# A minibinder against the helical face of an alphaproteobacterial toxin

The target is a toxin from Alphaproteobacteria, or possibly one domain of it.

Target sequence: MPVKRTPQAEADLINIFLESAQRFGTKQAEIYAAKLSACFELLETMPSMARERLEISPPVRVHFHGSHVIVYAVEGDDILLLRVLHERRDWERELQ

Starting binder, 81 residues: PPALFTDRERRDLENATSALKILAKEDNAALFGFILGIVARNVPNPEVKRIIREFMESGDTSREAKEEAAKMLEEVLRRDQ

The two are predicted to dock like this:
Amino acid sequence: MPVKRTPQAEADLINIFLESAQRFGTKQAEIYAAKLSACFELLETMPSMARERLEISPPVRVHFHGSHVIVYAVEGDDILLLRVLHERRDWERELQ
Amino acid sequence: PPALFTDRERRDLENATSALKILAKEDNAALFGFILGIVARNVPNPEVKRIIREFMESGDTSREAKEEAAKMLEEVLRRDQ
Repeated sequence: MPVKRTPQAEADLINIFLESAQRFGTKQAEIYAAKLSACFELLETMPSMARERLEISPPVRVHFHGSHVIVYAVEGDDILLLRVLHERRDWERELQ
Repeated sequence: PPALFTDRERRDLENATSALKILAKEDNAALFGFILGIVARNVPNPEVKRIIREFMESGDTSREAKEEAAKMLEEVLRRDQ
């Protein structure tokens, strides 16, 4: 089953595709989208691989991939994708 | 129905539609289907059906993307029953 996502995470993913397509062309944007999807599948198999960031409320886990930061929570046996943000943004403030 | 959408929801739908138009021309039915699934989950069924039919009828839509659109249309129609 696809990884669970908030509406904000879904919007983030669509925007990443559009920005990537604009900057690097459609084929590169598709390649990067596939790499992100593979990363989400990996996180589903090992939800605790990223440390929990208790300084953020509610606590989240943060995994770096490419130029993006994947923000997720563990919910029972599943993960919930909360945001996918550019690493050079102030993503800690975005999470407050 | 414009009254059912916030400004943020409208922008999200416009962005999703833009991405779908790009992918409809490409040979990447999986990503087209993924984004179409986001639309189908977040947009009322009457509007989703209209969007899907427009892609199925467009000459710019690849055969593979039309197949994904047809699969999603079947699912959306089943929901109405």

The site is mostly helical. Target L13, I14, F17 and L18 form a hydrophobic middle, with R5 and E10 at one end and T26, K27 and E30 at the other. The binder covers it with two helices and their connecting loop. Every structure and binding verdict here comes from prediction, not measurement.

## Helix 1 and the adjoining loop

Each mutant is built on the incumbent, the best design so far. The first carries S18->R, replacing a serine that rests against target L18. The edit is a large predicted gain for binding and is carried forward. Arginine keeps that contact, and binder D27 gains a salt bridge to target K27. The longer side chain may cover the leucine better, though the contacts do not fully explain the size of the gain.

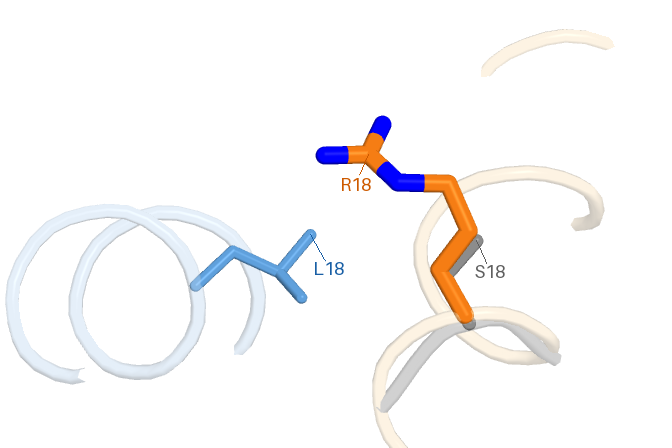
S18->R beside target L18, with the old side chain gray, the new one orange and the target's residues blue. Each close-up shows one of several predicted models, with close polar atoms joined by dashes; a bond that most other predictions lack is treated as absent in the text.

L23->R replaces a leucine lying against target F17 and E30. The predicted change in binding is a large decrease. The mutant cannot be placed reliably, probably because a charged group suits the aromatic surface poorly.

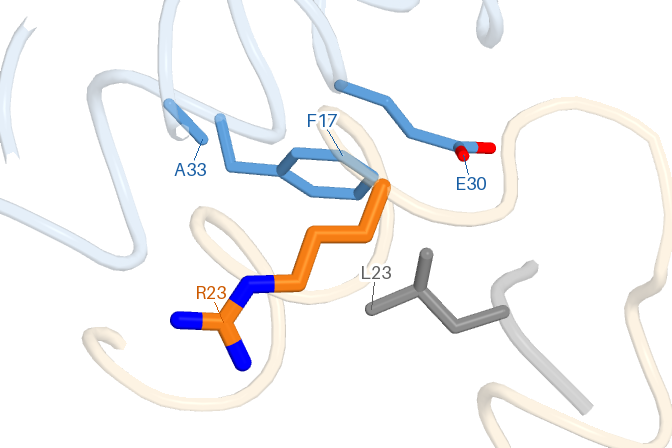
L23->R laid onto the incumbent's pose, with target F17, E30 and A33.

N15->Y changes an asparagine that hydrogen-bonds to the target's own N15 and touches target L18. This binder is expected to bind far less avidly than the incumbent. No trustworthy complex emerges; the ring may be too bulky to preserve the polar pairing.

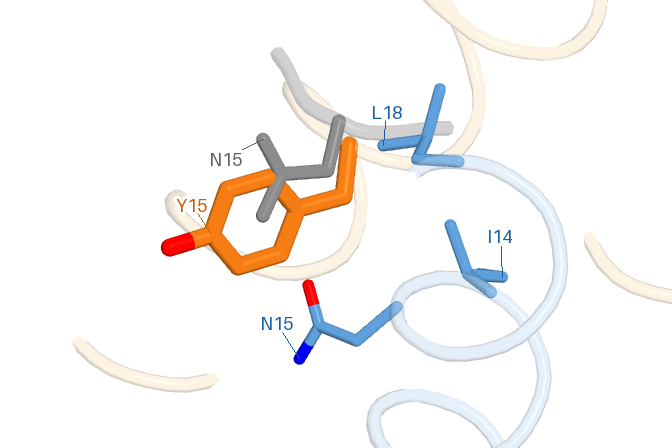
N15->Y with target I14, N15 and L18.

A16->K lengthens a residue that only grazes target I14. Predicted affinity stands far below the incumbent's. The binding mode becomes uncertain, suggesting that even this marginal position cannot take a long, charged side chain.

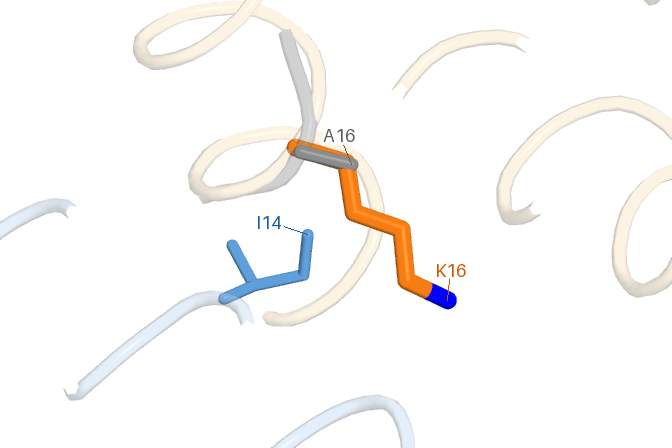
A16->K beside target I14.

The next mutant pairs R18->K, over target L18, with E26->G in the loop. The glutamate touches target T26 and forms a salt bridge with target K27, but also sits near the like-charged target E30. The modelled interface is about as stable as before, and the incumbent stays. Lysine still covers target L18, while glycine makes no lasting contact. Binder I35 picks up target I14, and binder L31 leaves target A33. Losing an attraction and a repulsion together may roughly cancel.

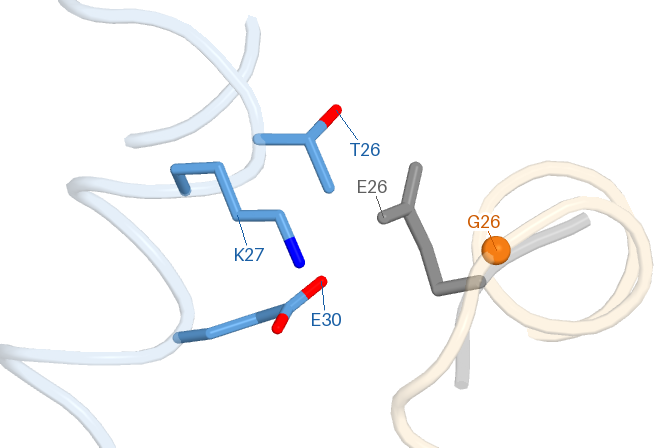
E26->G with target T26, K27 and E30.

## Around target F17

A19->K alters a helix 1 alanine tucked against target F17 and L18. It is a large predicted loss for binding. The binder finds no dependable placement, as might be expected if lysine were forced into a tight nonpolar space.

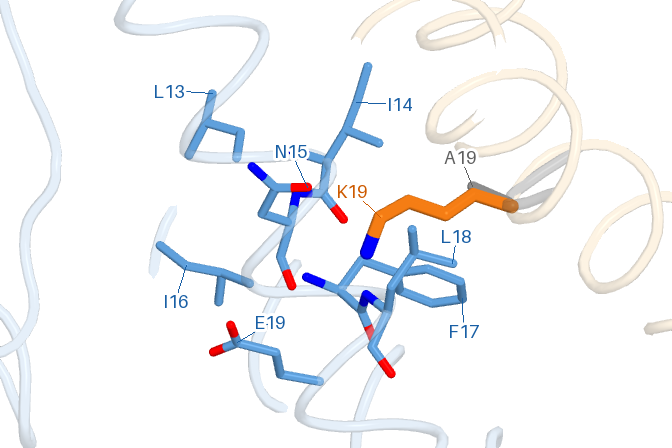
A19->K laid onto the incumbent's pose, with target I14, F17, L18 and their neighbours.

I22->F puts a ring where isoleucine meets target F17 and T26. Computed binding decreases sharply. The complex is too uncertain to read contacts from, but since both residues are hydrophobic, shape is the likelier problem.

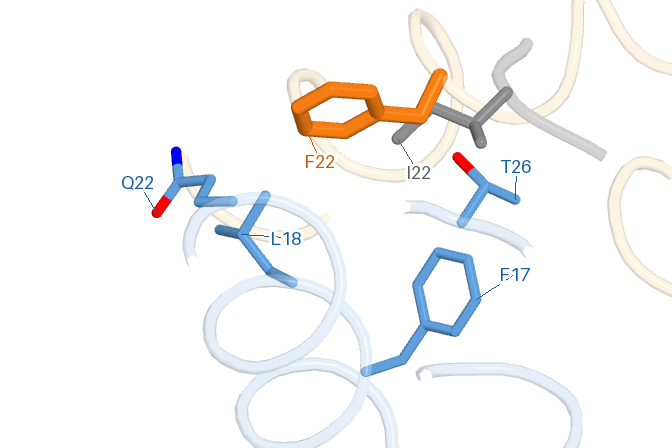
I22->F with target F17, L18, Q22 and T26.

I22->Y changes the same position, together with I38->K on helix 2, where isoleucine lies against target E10 and I14. This mutant is predicted to bind much less avidly than the incumbent. It has no convincing docked arrangement, and the ring, the charge or both could be responsible.

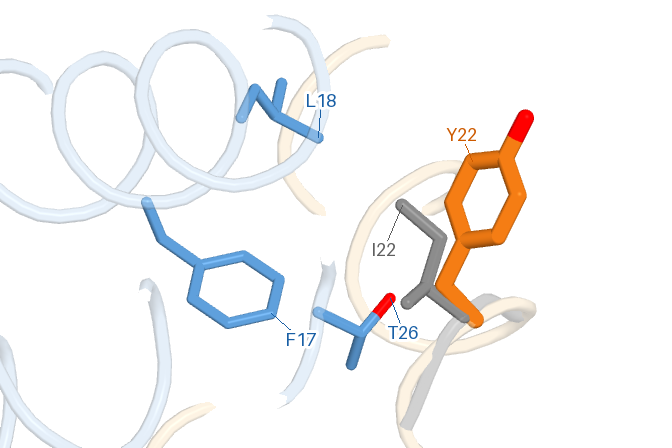
I22->Y laid onto the incumbent's pose, with target F17, L18 and T26.

Another mutant combines N15->Y, at the hydrogen bond to target N15, with E26->N, at the salt bridge to target K27. Expected affinity falls far below the incumbent's. The pose is unresolved. Tyrosine alone has a similar effect, so this says little about asparagine in the loop.

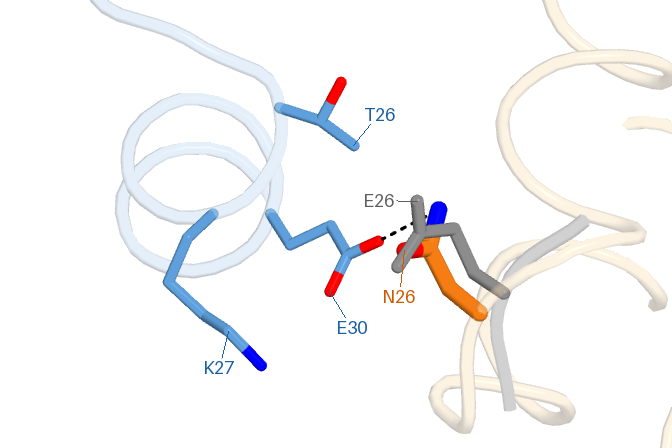
E26->N with target T26, K27 and E30.

L23->A shortens the side chain that reaches target F17 and E30. The modelled interface is much less stable. No reliable pose remains. Since both alanine and arginine fare badly here, leucine's hydrophobic bulk itself appears to matter.

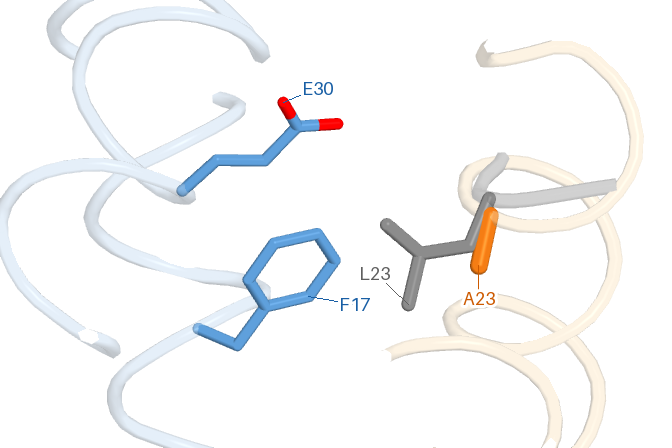
L23->A with target F17 and E30.

A19->V adds two methyl groups to the residue facing target F17 and L18. The prediction is a heavy loss for binding. The binder's placement is doubtful, and alongside the lysine result this suggests there is little room for anything beyond alanine.

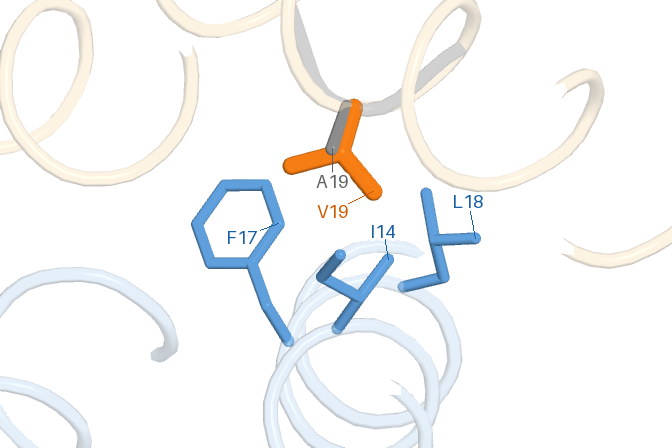
A19->V laid onto the incumbent's pose, with target I14, F17 and L18.

## Around target I14

D12->L and A16->G come together on helix 1, where the aspartate only brushes target A11 and the alanine target I14. Predicted binding increases, and this mutant, which retains R18, becomes the incumbent. Leucine sits against target A11 and I14, while glycine remains marginal. Binder E26 gains contact with target E30 and binder I35 with target I14, although binder D27 loses its salt bridge. Wider hydrophobic coverage is a plausible cause, but neither edit is tested alone.

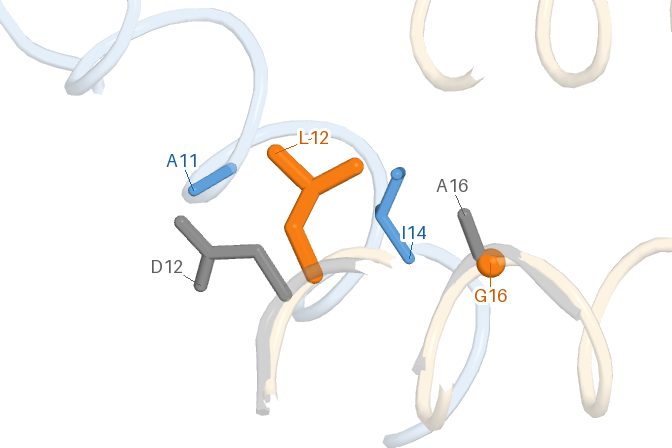
D12->L and A16->G with target A11 and I14.

On that background, A19->V, facing target F17 and L18, is paired with I38->N, facing target E10 and I14. The mutant is expected to bind far less avidly than the incumbent. It cannot be docked with confidence. Valine's earlier effect could account for this, leaving the asparagine's share unknown.

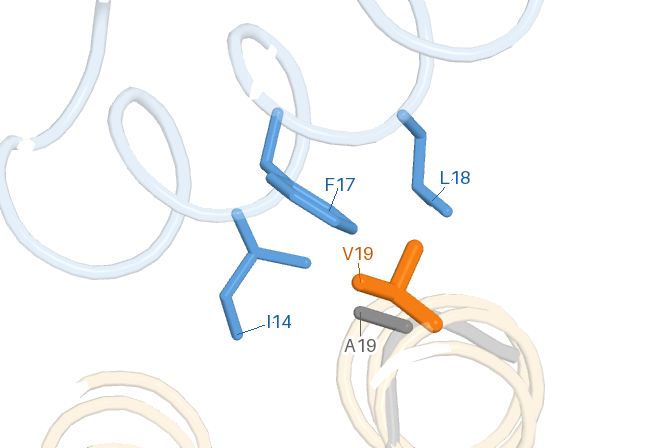
A19->V laid onto the incumbent's pose, beside target I14, F17 and L18.

I38->R changes only the isoleucine over target E10 and I14. Computed affinity stands far below the incumbent's. Arginine forms a salt bridge with target E10, but gives up target I14 and approaches the positive target R5. Binder R8 and L12 gain contacts at this end, while at the other, binder I22, L23 and E26 lose contacts with target F17, E30 and K27 respectively. The new charge pair apparently cannot repay the lost packing.

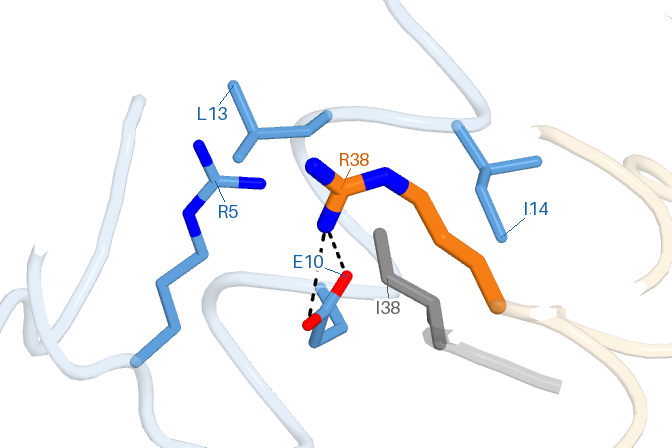
I38->R with target R5, E10, L13 and I14.

## Between target F17 and T26

L23->M offers an unbranched hydrophobic chain where leucine touches target F17 and E30. The modelled interface is less stable. Methionine lies against target T26 instead. Binder A19 and I22 both lose target F17, and I22 also leaves target T26, while binder F34 and L31 pick up target F17 and A29 respectively. Leucine's shape seems to help keep helix 1 seated.

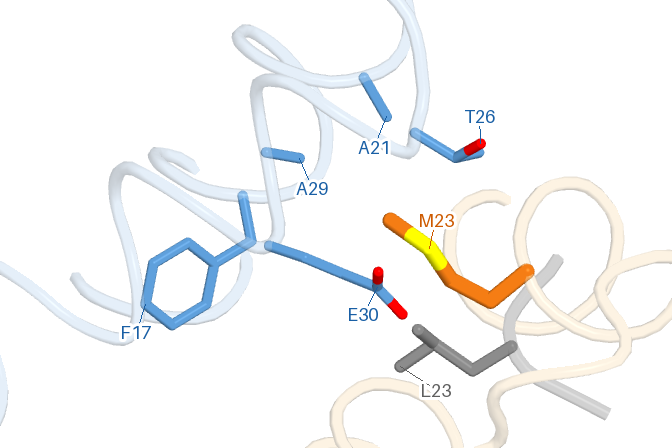
L23->M with target F17, A21, T26, A29 and E30.

N15->T and I22->V shorten both the hydrogen-bond partner of target N15 and the residue spanning target F17 and T26. The pair is a predicted loss for binding. Threonine touches target I14 and N15 without the hydrogen bond, and valine makes only glancing contacts. Binder A19 and L23 leave target F17, as binder L23 and N28 engage target T26. Either edit could drive this apparent slip.

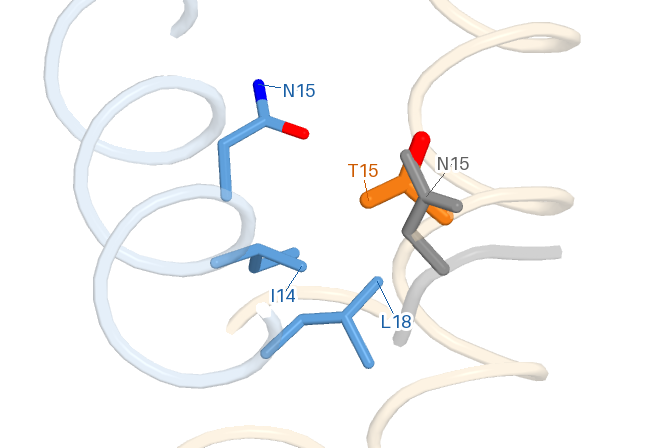
N15->T with target I14, N15 and L18.

## The charged ends of the site

R41->K changes a helix 2 arginine that pairs with target E10 near the like-charged target R5. Predicted binding is essentially unchanged, and the incumbent stays. Lysine lies against target E10 and keeps the salt bridge, so either positive side chain seems to serve.

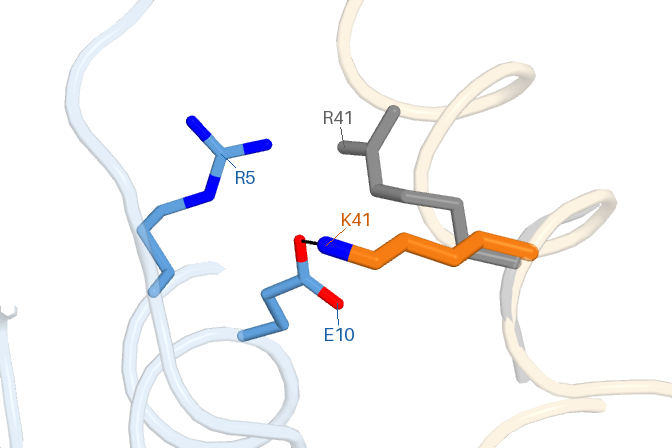
R41->K with target R5 and E10.

E26->P and R41->Y replace the salt-bridge partners of target K27 and E10. This binder is expected to bind much less avidly than the incumbent. Both new residues merely skim the target, and binder I35 loses target I14. The cost may come from removing both bridges or from proline constraining the loop; the edits cannot be separated.

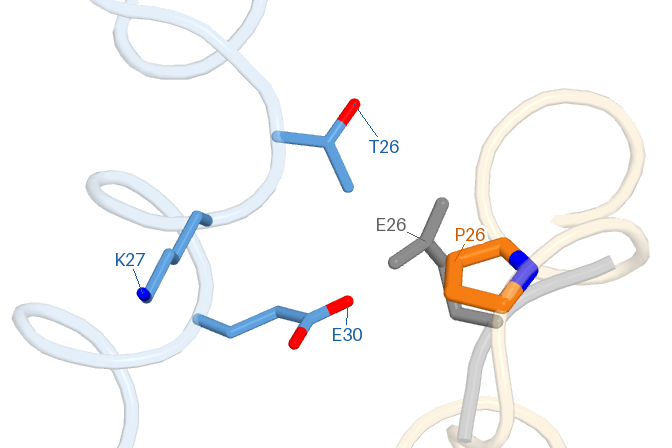
E26->P with target T26, K27 and E30.

## The whole interface

The best design overall carries D12->L, A16->G and S18->R. It has a confidently modelled interface and is predicted to bind far better than the start.

Final binder: PPALFTDRERRLLENGTRALKILAKEDNAALFGFILGIVARNVPNPEVKRIIREFMESGDTSREAKEEAAKMLEEVLRRDQ

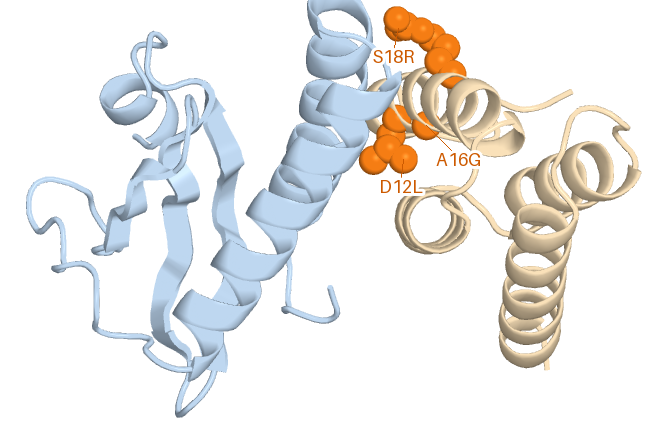
The final complex, with the target pale blue, the binder pale orange and the side chains that differ from the start as orange spheres.

The predictions favor a closely fitted hydrophobic core over target I14, F17 and L18: alanine at binder position 19, isoleucine at 22 and 38, and leucine at 23. Binder L31, F34 and I35 add packing but are untested. Around this core they favor asparagine at 15 for its hydrogen bond, arginine (or perhaps lysine) at 18, and leucine at 12 together with glycine at 16. Arginine or lysine at 41 suits target E10, while the salt bridge from binder E26 may be dispensable.

They disfavor aromatic rings at binder positions 15 and 22, added bulk at 19, a shorter or unbranched side chain at 23, and positive charge at 16, 19, 23 or 38, even where an acidic target residue lies within reach.